Client: The target is a bacterial ATPase: MPGPGRGKRNPRRGGNALLDDPYLYQIEYKEPTICPKCKAVYKNKRWYFDEKVLEEVRISGKYHRKKCPACRKLDDRYIMGIVEASGDFIKKHYEEIVRRIRNEEKRAMRTNPLERIAEVKKTRDGIVVNTISDNLAVRIGKALFKSFKGCLNIKFSESERIVRVYWNRD

The starting minibinder is: MSLEELLEQLRNTTSIEEAFRLFRQIVKKDPKSKASREYTRKLFKYRLLGIYYQQGGKDAKKLEKEAKKAFKEFEKRYRQ

Backbone model:
């Protein structure tokens, strides 16, 4: 129900910041709202990333425009998941692996439109993927393991609520 | 053993059996805040998945179902 922070009242809390998502619980969105950046639509107390829903709302001519929680997280570089892919297999199959990573984002967005990749970075030893959703980082790791095998490890931090997903394939 | 110590052990365990035992002990101590219970759920889920895939990943769906069942049983206590 609550969204991330409201403009007139959005203090940083002194409590455990890892357990409160300020983008989801501090802003109320009016219905319907269209995100001007990604075109996600807020209605029925949820977000949709769906052309039919978008068109229905646009035809109505009555909607609000406000950046969705995902685009606000992207703007702020609010990372909740980090996938580190490494190993000799990646050097030989780079494009295939990136394609699998991007496809997993597409699949996740079908059920939760706010799960996004912030960055896919090529490194000397492989690939680093930053996500604004801890769930998406885990999904990507599982997808890589399912498609290419290798070794997968998942760690969740004590203080930052960041999941770190390590996938190695030699 | 304190709640913090149990969480640290759960964070570091390499045994699925130990992870379930630690999770049950943590729930028995009744983490008092909604935020603490949410952290515990994610830690248990992600630690189990981590251990499971370190063991080669056979029957991942079966383990996830068992974890979900244990999760639901304890959620009834907190009406989540």
């Amino acid at each position: 129900m609550p969204g991330p922070g409201r403009g007139k009242r959005n203090p940083r809390r002194g409590g455990n910041a890892l357990l409160d998502d300020p983008y989801l619980y501090q802003i109320e969105y009016k219905e319907p709202t269209i995100c001007p950046k990604c075109k996600a639509v807020y209605k029925n107390k949820r977000w949709y990333f769906d052309e039919k829903v978008l068109e229905e709302v646009r035809i109505s001519g009555k909607y609000h425009r406000k950046k969705c929680p995902a685009c606000r997280k992207l703007d702020d570089r609010y990372i909740m998941g980090i996938v580190e892919a490494s190993g000799d297999f990646i050097k030989k199959h780079y494009e295939e692996i990136v394609r699998r990573i991007r496809n997993e984002e597409k699949r996740a967005m079908r059920t939760n439109p706010l799960e996004r990749i912030a960055e896919v970075k090529k490194t000397r030893d492989g690939i680093v993927v930053n996500t604004i959703s801890d769930n998406l980082a885990v999904r990507i790791g599982k997808a890589l393991f399912k498609s290419f095998k290798g070794c997968l490890n998942i760690k969740f931090s004590e203080s930052e609520r960041i999941v770190r997903v390590y996938w190695n394939r030699d | 053993m304190s709640l913090e110590e149990l969480l640290e052990q759960l964070r570091n365990t390499t045994s699925i059996e130990e992870a379930f035992r630690l999770f049950r002990q943590i729930v028995k101590k009744d983490p008092k805040s909604k935020a603490s219970r949410e952290y515990t759920r994610k830690l248990f889920k992600y630690r189990l998945l981590g251990i499971y895939y370190q063991q080669g990943g056979k029957d991942a769906k079966k383990l996830e179902k068992e974890a979900k069942k244990a999760f639901k049983e304890f959620e009834k206590r907190y009406r989540q």

Consultant: All structures and binding effects here come from computation, not measurement.

Client: In the first trial, do Leu7Trp and Leu43Gly diminish binding?

Consultant: No, predicted binding is enhanced, and this becomes the template, our best design so far. In the binder's first helix, Leu7 has no steady contact, whereas Trp7 reaches the target's Phe156 and Glu158. In its third helix, Gly43 gives up most of Leu43's packing on Phe156. The broad ring may compensate, but neither mutation is tested alone.

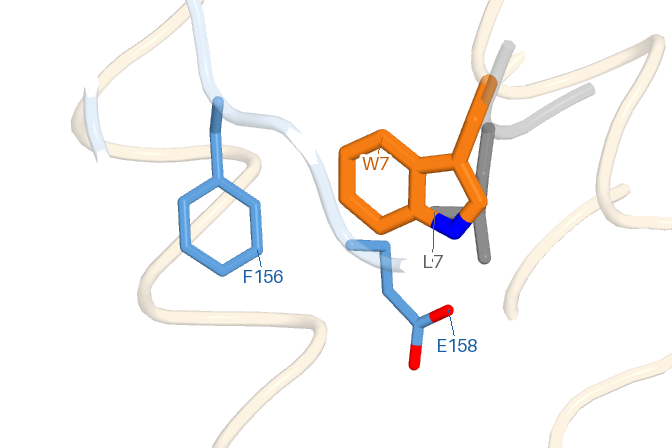
Leu7Trp beside the target's Phe156 and Glu158, with the old side chain gray, the new one orange and target residues blue. In every panel, a dashed line is a polar contact in that particular model; some don't hold up in repeat predictions, and the text doesn't count them.

Client: Could Tyr46Trp boost binding?

Consultant: Yes, a boost is predicted, and it is carried forward. This third-helix tyrosine hydrogen bonds to the target's Asp134 and packs against it, Val138 and Val163. Tryptophan loses the bond but adds Asn135, Ile154 and Phe156, suggesting that covering this largely nonpolar patch matters more.

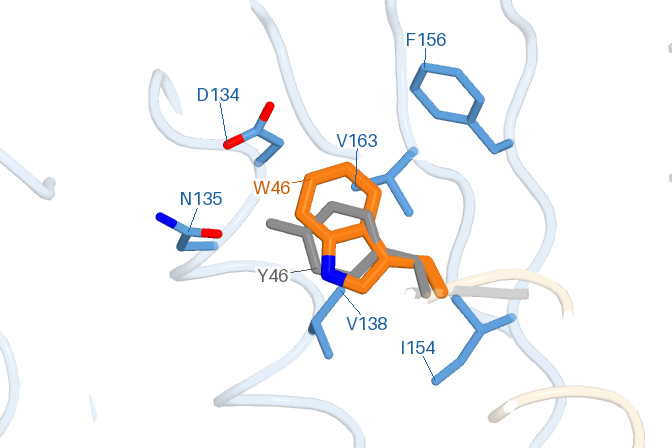
Tyr46Trp with the target's Asp134, Asn135, Val138, Ile154, Phe156 and Val163.

Client: What does Leu3Trp do to predicted binding?

Consultant: Decline, and a large one. Leu3, in the first helix, has no steady contact. Tryptophan reaches the target's Glu158, but the binder shifts, perhaps to accommodate the bulky ring.

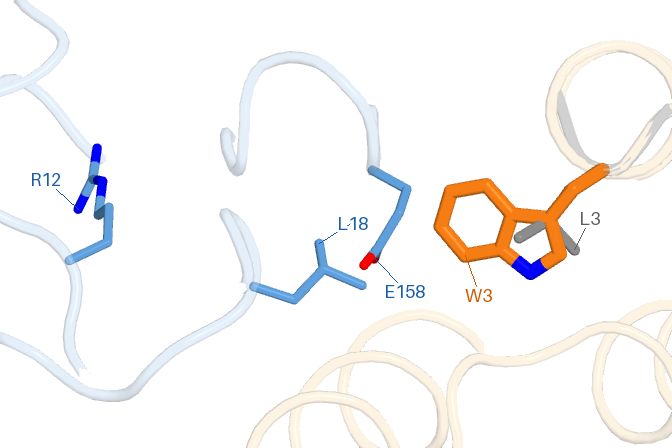
Leu3Trp with the target's Arg12, Leu18 and Glu158.

Client: Is Glu4Leu with Ser36Met and Tyr39Asp an improvement?

Consultant: No, a large predicted regression. Binder positions 4 and 36 make no steady contact before or after. Tyr39, in the third helix, rests on the target's Phe156 and Arg161, while aspartate only grazes Asp20, a like charge. Losing the ring is a plausible cause, though not an isolated one.

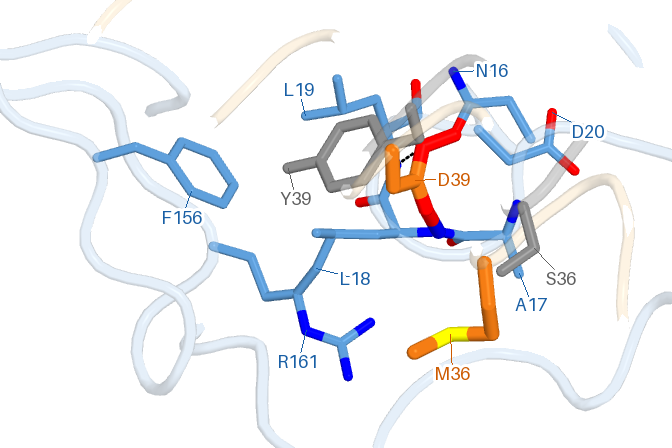
Tyr39Asp and Ser36Met with the target's Asn16, Ala17, Leu18, Leu19, Asp20, Phe156 and Arg161.

Client: Which binds more strongly, Arg11Asn or the template?

Consultant: The variant is predicted to be stronger and becomes the template. Arg11, in the first helix, lies against the target's Phe156. Asparagine packs on Lys155 and hydrogen bonds to Phe156's backbone. A short, neutral amide probably suits this strand, with its neighboring positive charge.

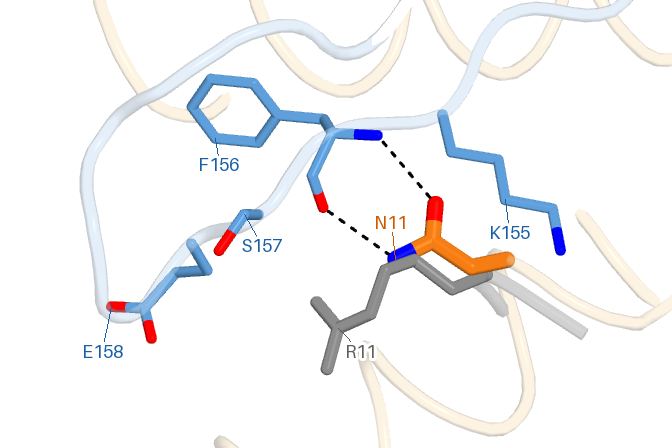
Arg11Asn with the target's Lys155, Phe156, Ser157 and Glu158.

Client: Does Asp30Val leave binding better or worse?

Consultant: Much worse, in the prediction. Asp30 sits in a binder loop near the target's similarly charged Glu158. Valine makes no steady contact, and the pose changes. Removing a repulsion should help, so the contacts don't explain this.

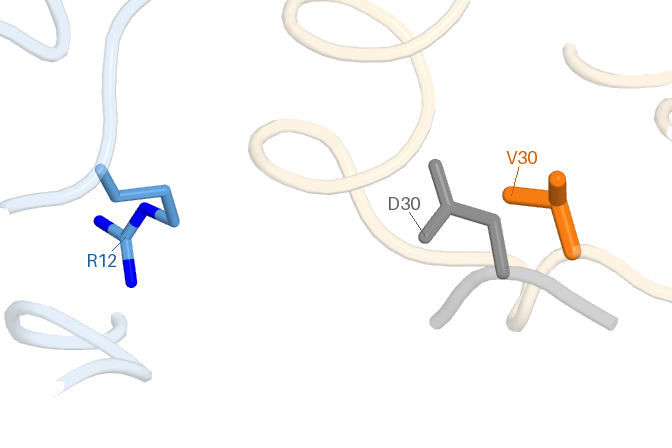
Asp30Val with the target's Arg12.

Client: Is binding diminished with Gly50Trp?

Consultant: Yes, predicted binding falls sharply, and no reliable pose emerges. Gly50, in the third helix, just brushes the target's Leu152, Asn153 and Ile154. The helix probably passes too close to that strand to admit a large ring.

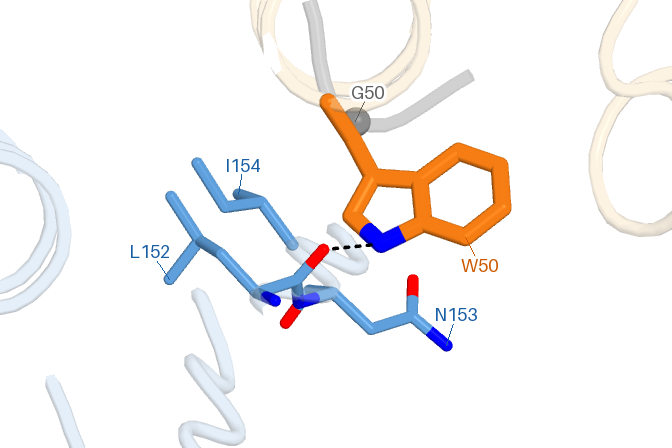
Gly50Trp with the target's Leu152, Asn153 and Ile154.

Client: Could Arg47Pro strengthen binding?

Consultant: No, it is predicted to weaken it greatly, leaving the binder's placement uncertain. Arg47, also in the third helix, hydrogen bonds to the target's Asn153 and the backbone of Ile154. Proline cannot donate those bonds and may also distort the helix.

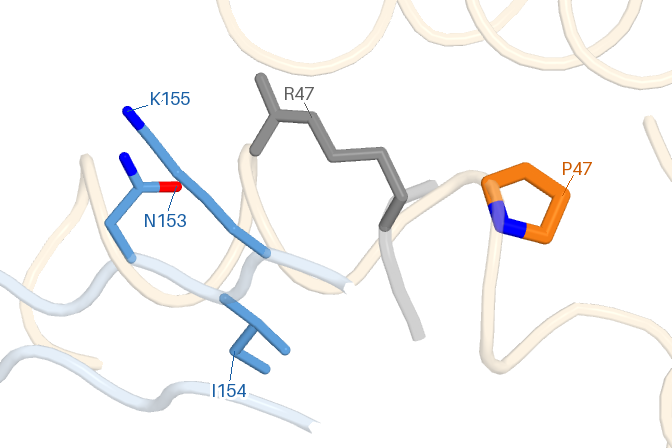
Arg47Pro laid onto the earlier pose, with the target's Asn153, Ile154 and Lys155.

Client: How would you sum up Lys42Ala with Arg47Phe?

Consultant: A steep predicted decline, with no trustworthy pose. Alanine cannot form the salt bridge from the third helix's Lys42 to the target's Asp134, and phenylalanine cannot make Arg47's hydrogen bonds. Either loss could matter.

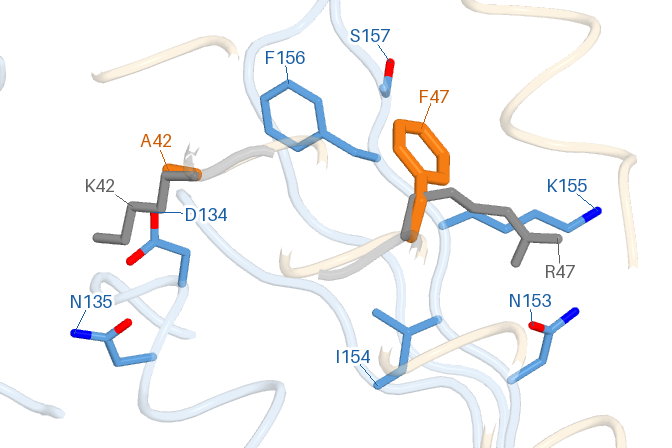
Arg47Phe and Lys42Ala laid onto the earlier pose, with the target's Asp134, Asn135 and Asn153 through Ser157.

Client: Do Trp7Phe and Gln54Glu improve on the template?

Consultant: No, predicted binding regresses, and the binder moves. Phe7 keeps tryptophan's partners on the target, Phe156 and Glu158. Gln54, in the third helix, packs against the target's Asn153, whereas glutamate only skims it and Leu152. The smaller ring or the new charge could be responsible.

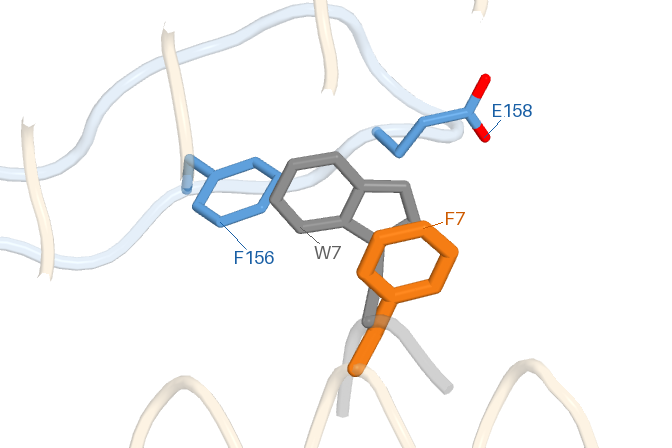
Trp7Phe with the target's Phe156 and Glu158.

Client: How does Leu49Pro rank against the template?

Consultant: The template is predicted to bind far more strongly. Leu49 makes nonpolar contact with the target's Ile154. Proline loses it and the pose shifts, possibly because proline also bends the third helix.

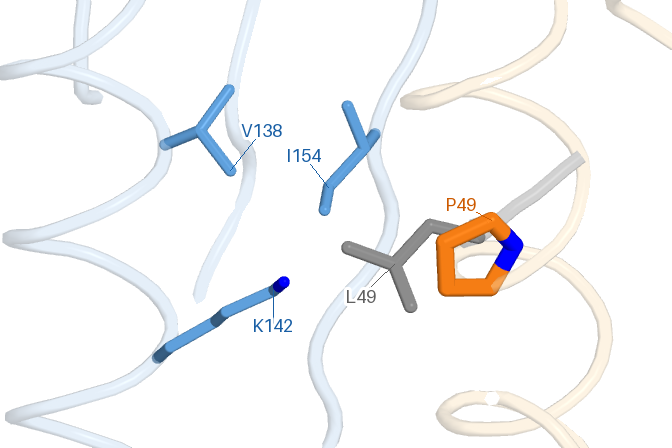
Leu49Pro with the target's Val138, Lys142 and Ile154.

Client: Is binding better or worse with Ser33Glu and Arg47Trp?

Consultant: Far worse by prediction, with no dependable pose. Ser33, in a binder loop, hardly meets the target's Arg12, so I suspect the loss of Arg47's bonds to the strand, which a bulky ring is ill suited to replace. The pairing leaves that unproven.

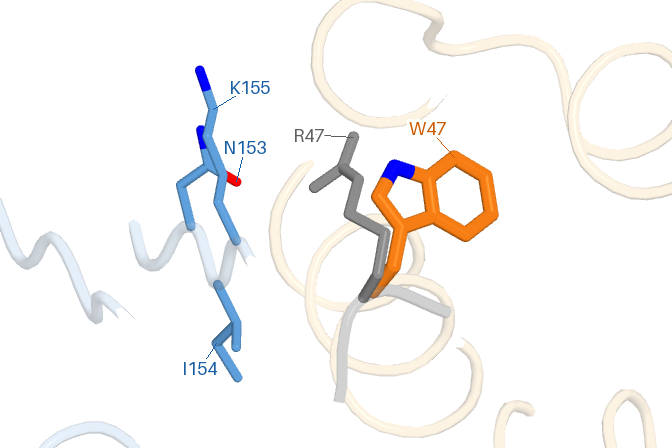
Arg47Trp with the target's Asn153, Ile154 and Lys155.

Client: Does Asn11Trp diminish binding?

Consultant: Yes, predicted binding drops a long way. Tryptophan spreads over the target's Lys155, Phe156 and Ser157, but loses asparagine's bond to the Phe156 backbone, and the binder is displaced. As with arginine, a larger side chain seems a poorer fit here.

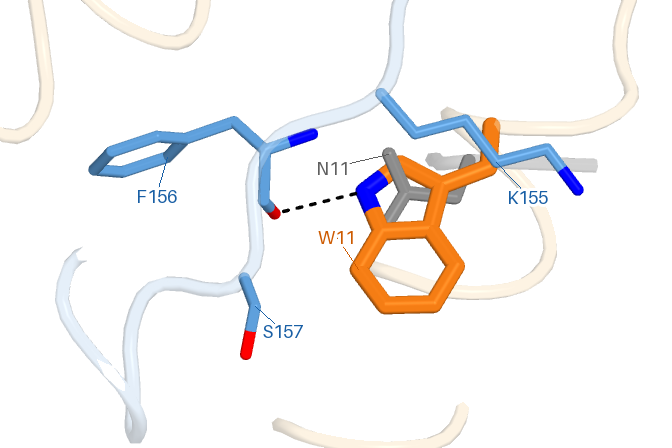
Asn11Trp with the target's Lys155, Phe156 and Ser157.

Client: Could Arg47Phe with Ala60Ser boost binding?

Consultant: No, a large reduction is predicted, and the pose is unresolved. Ala60, in the fourth helix, sits against the target's Phe145, which may suit polar serine less. Still, every variant lacking Arg47 fares similarly, which points to its hydrogen bonds.

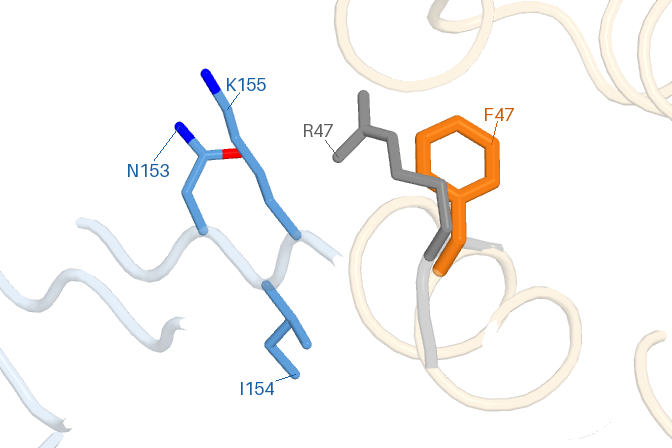
Arg47Phe with the target's Asn153, Ile154 and Lys155.

Client: What comes of Leu3Ile, Ser33Leu and Gly43Gln?

Consultant: Improvement, as predicted, and all are kept. Ile3 packs on the target's Glu158, which Leu3 only grazes in the template. Residue 33 trades a faint touch on the target's Arg12 for faint ones on Gly14 and Gly15. Gln43 restores packing on Phe156 and hydrogen bonds to Asp134, plausibly suiting a site both polar and nonpolar. The pose shifts, costing the binder's Trp46 its contact with Val163 and Tyr39 a bond to Arg161's backbone. No single mutation can be credited.

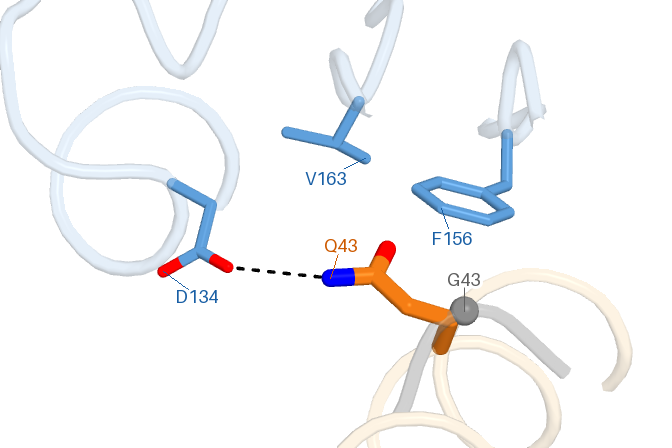
Gly43Gln with the target's Asp134, Phe156 and Val163.

Client: Which design is best overall?

Consultant: That one, with a confidently modelled interface and far better predicted binding than the start. It carries Leu3Ile, Leu7Trp, Arg11Asn, Ser33Leu, Leu43Gln and Tyr46Trp: MSIEELWEQLNNTTSIEEAFRLFRQIVKKDPKLKASREYTRKQFKWRLLGIYYQQGGKDAKKLEKEAKKAFKEFEKRYRQ

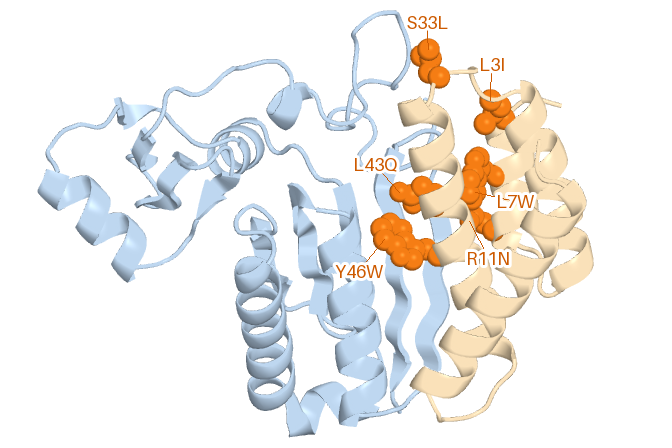
The final complex, with the target pale blue, the binder pale orange and side chains that differ from the start as orange spheres.

Client: What does this target want from a binder?

Consultant: The predictions favor hydrogen bonds along the target's strand from Leu152 to Phe156, supplied by the binder's Asn11, Arg47 and Gln54. They also favor aromatic cover: Trp7 and Tyr39 on the target's Phe156, Trp46 on Val138, and Tyr53 on Phe145 and Leu152. The binder's Leu49 and Ala60 add nonpolar packing, Gln43 bonds to Asp134, and Lys42 and Glu64 form salt bridges with the target's Asp134 and Lys142.

On the binder, they favor keeping position 50 tiny and retaining Asp30, while avoiding tryptophan at 3 or 11, proline in the third helix, and replacements for Arg47 that cannot make its hydrogen bonds.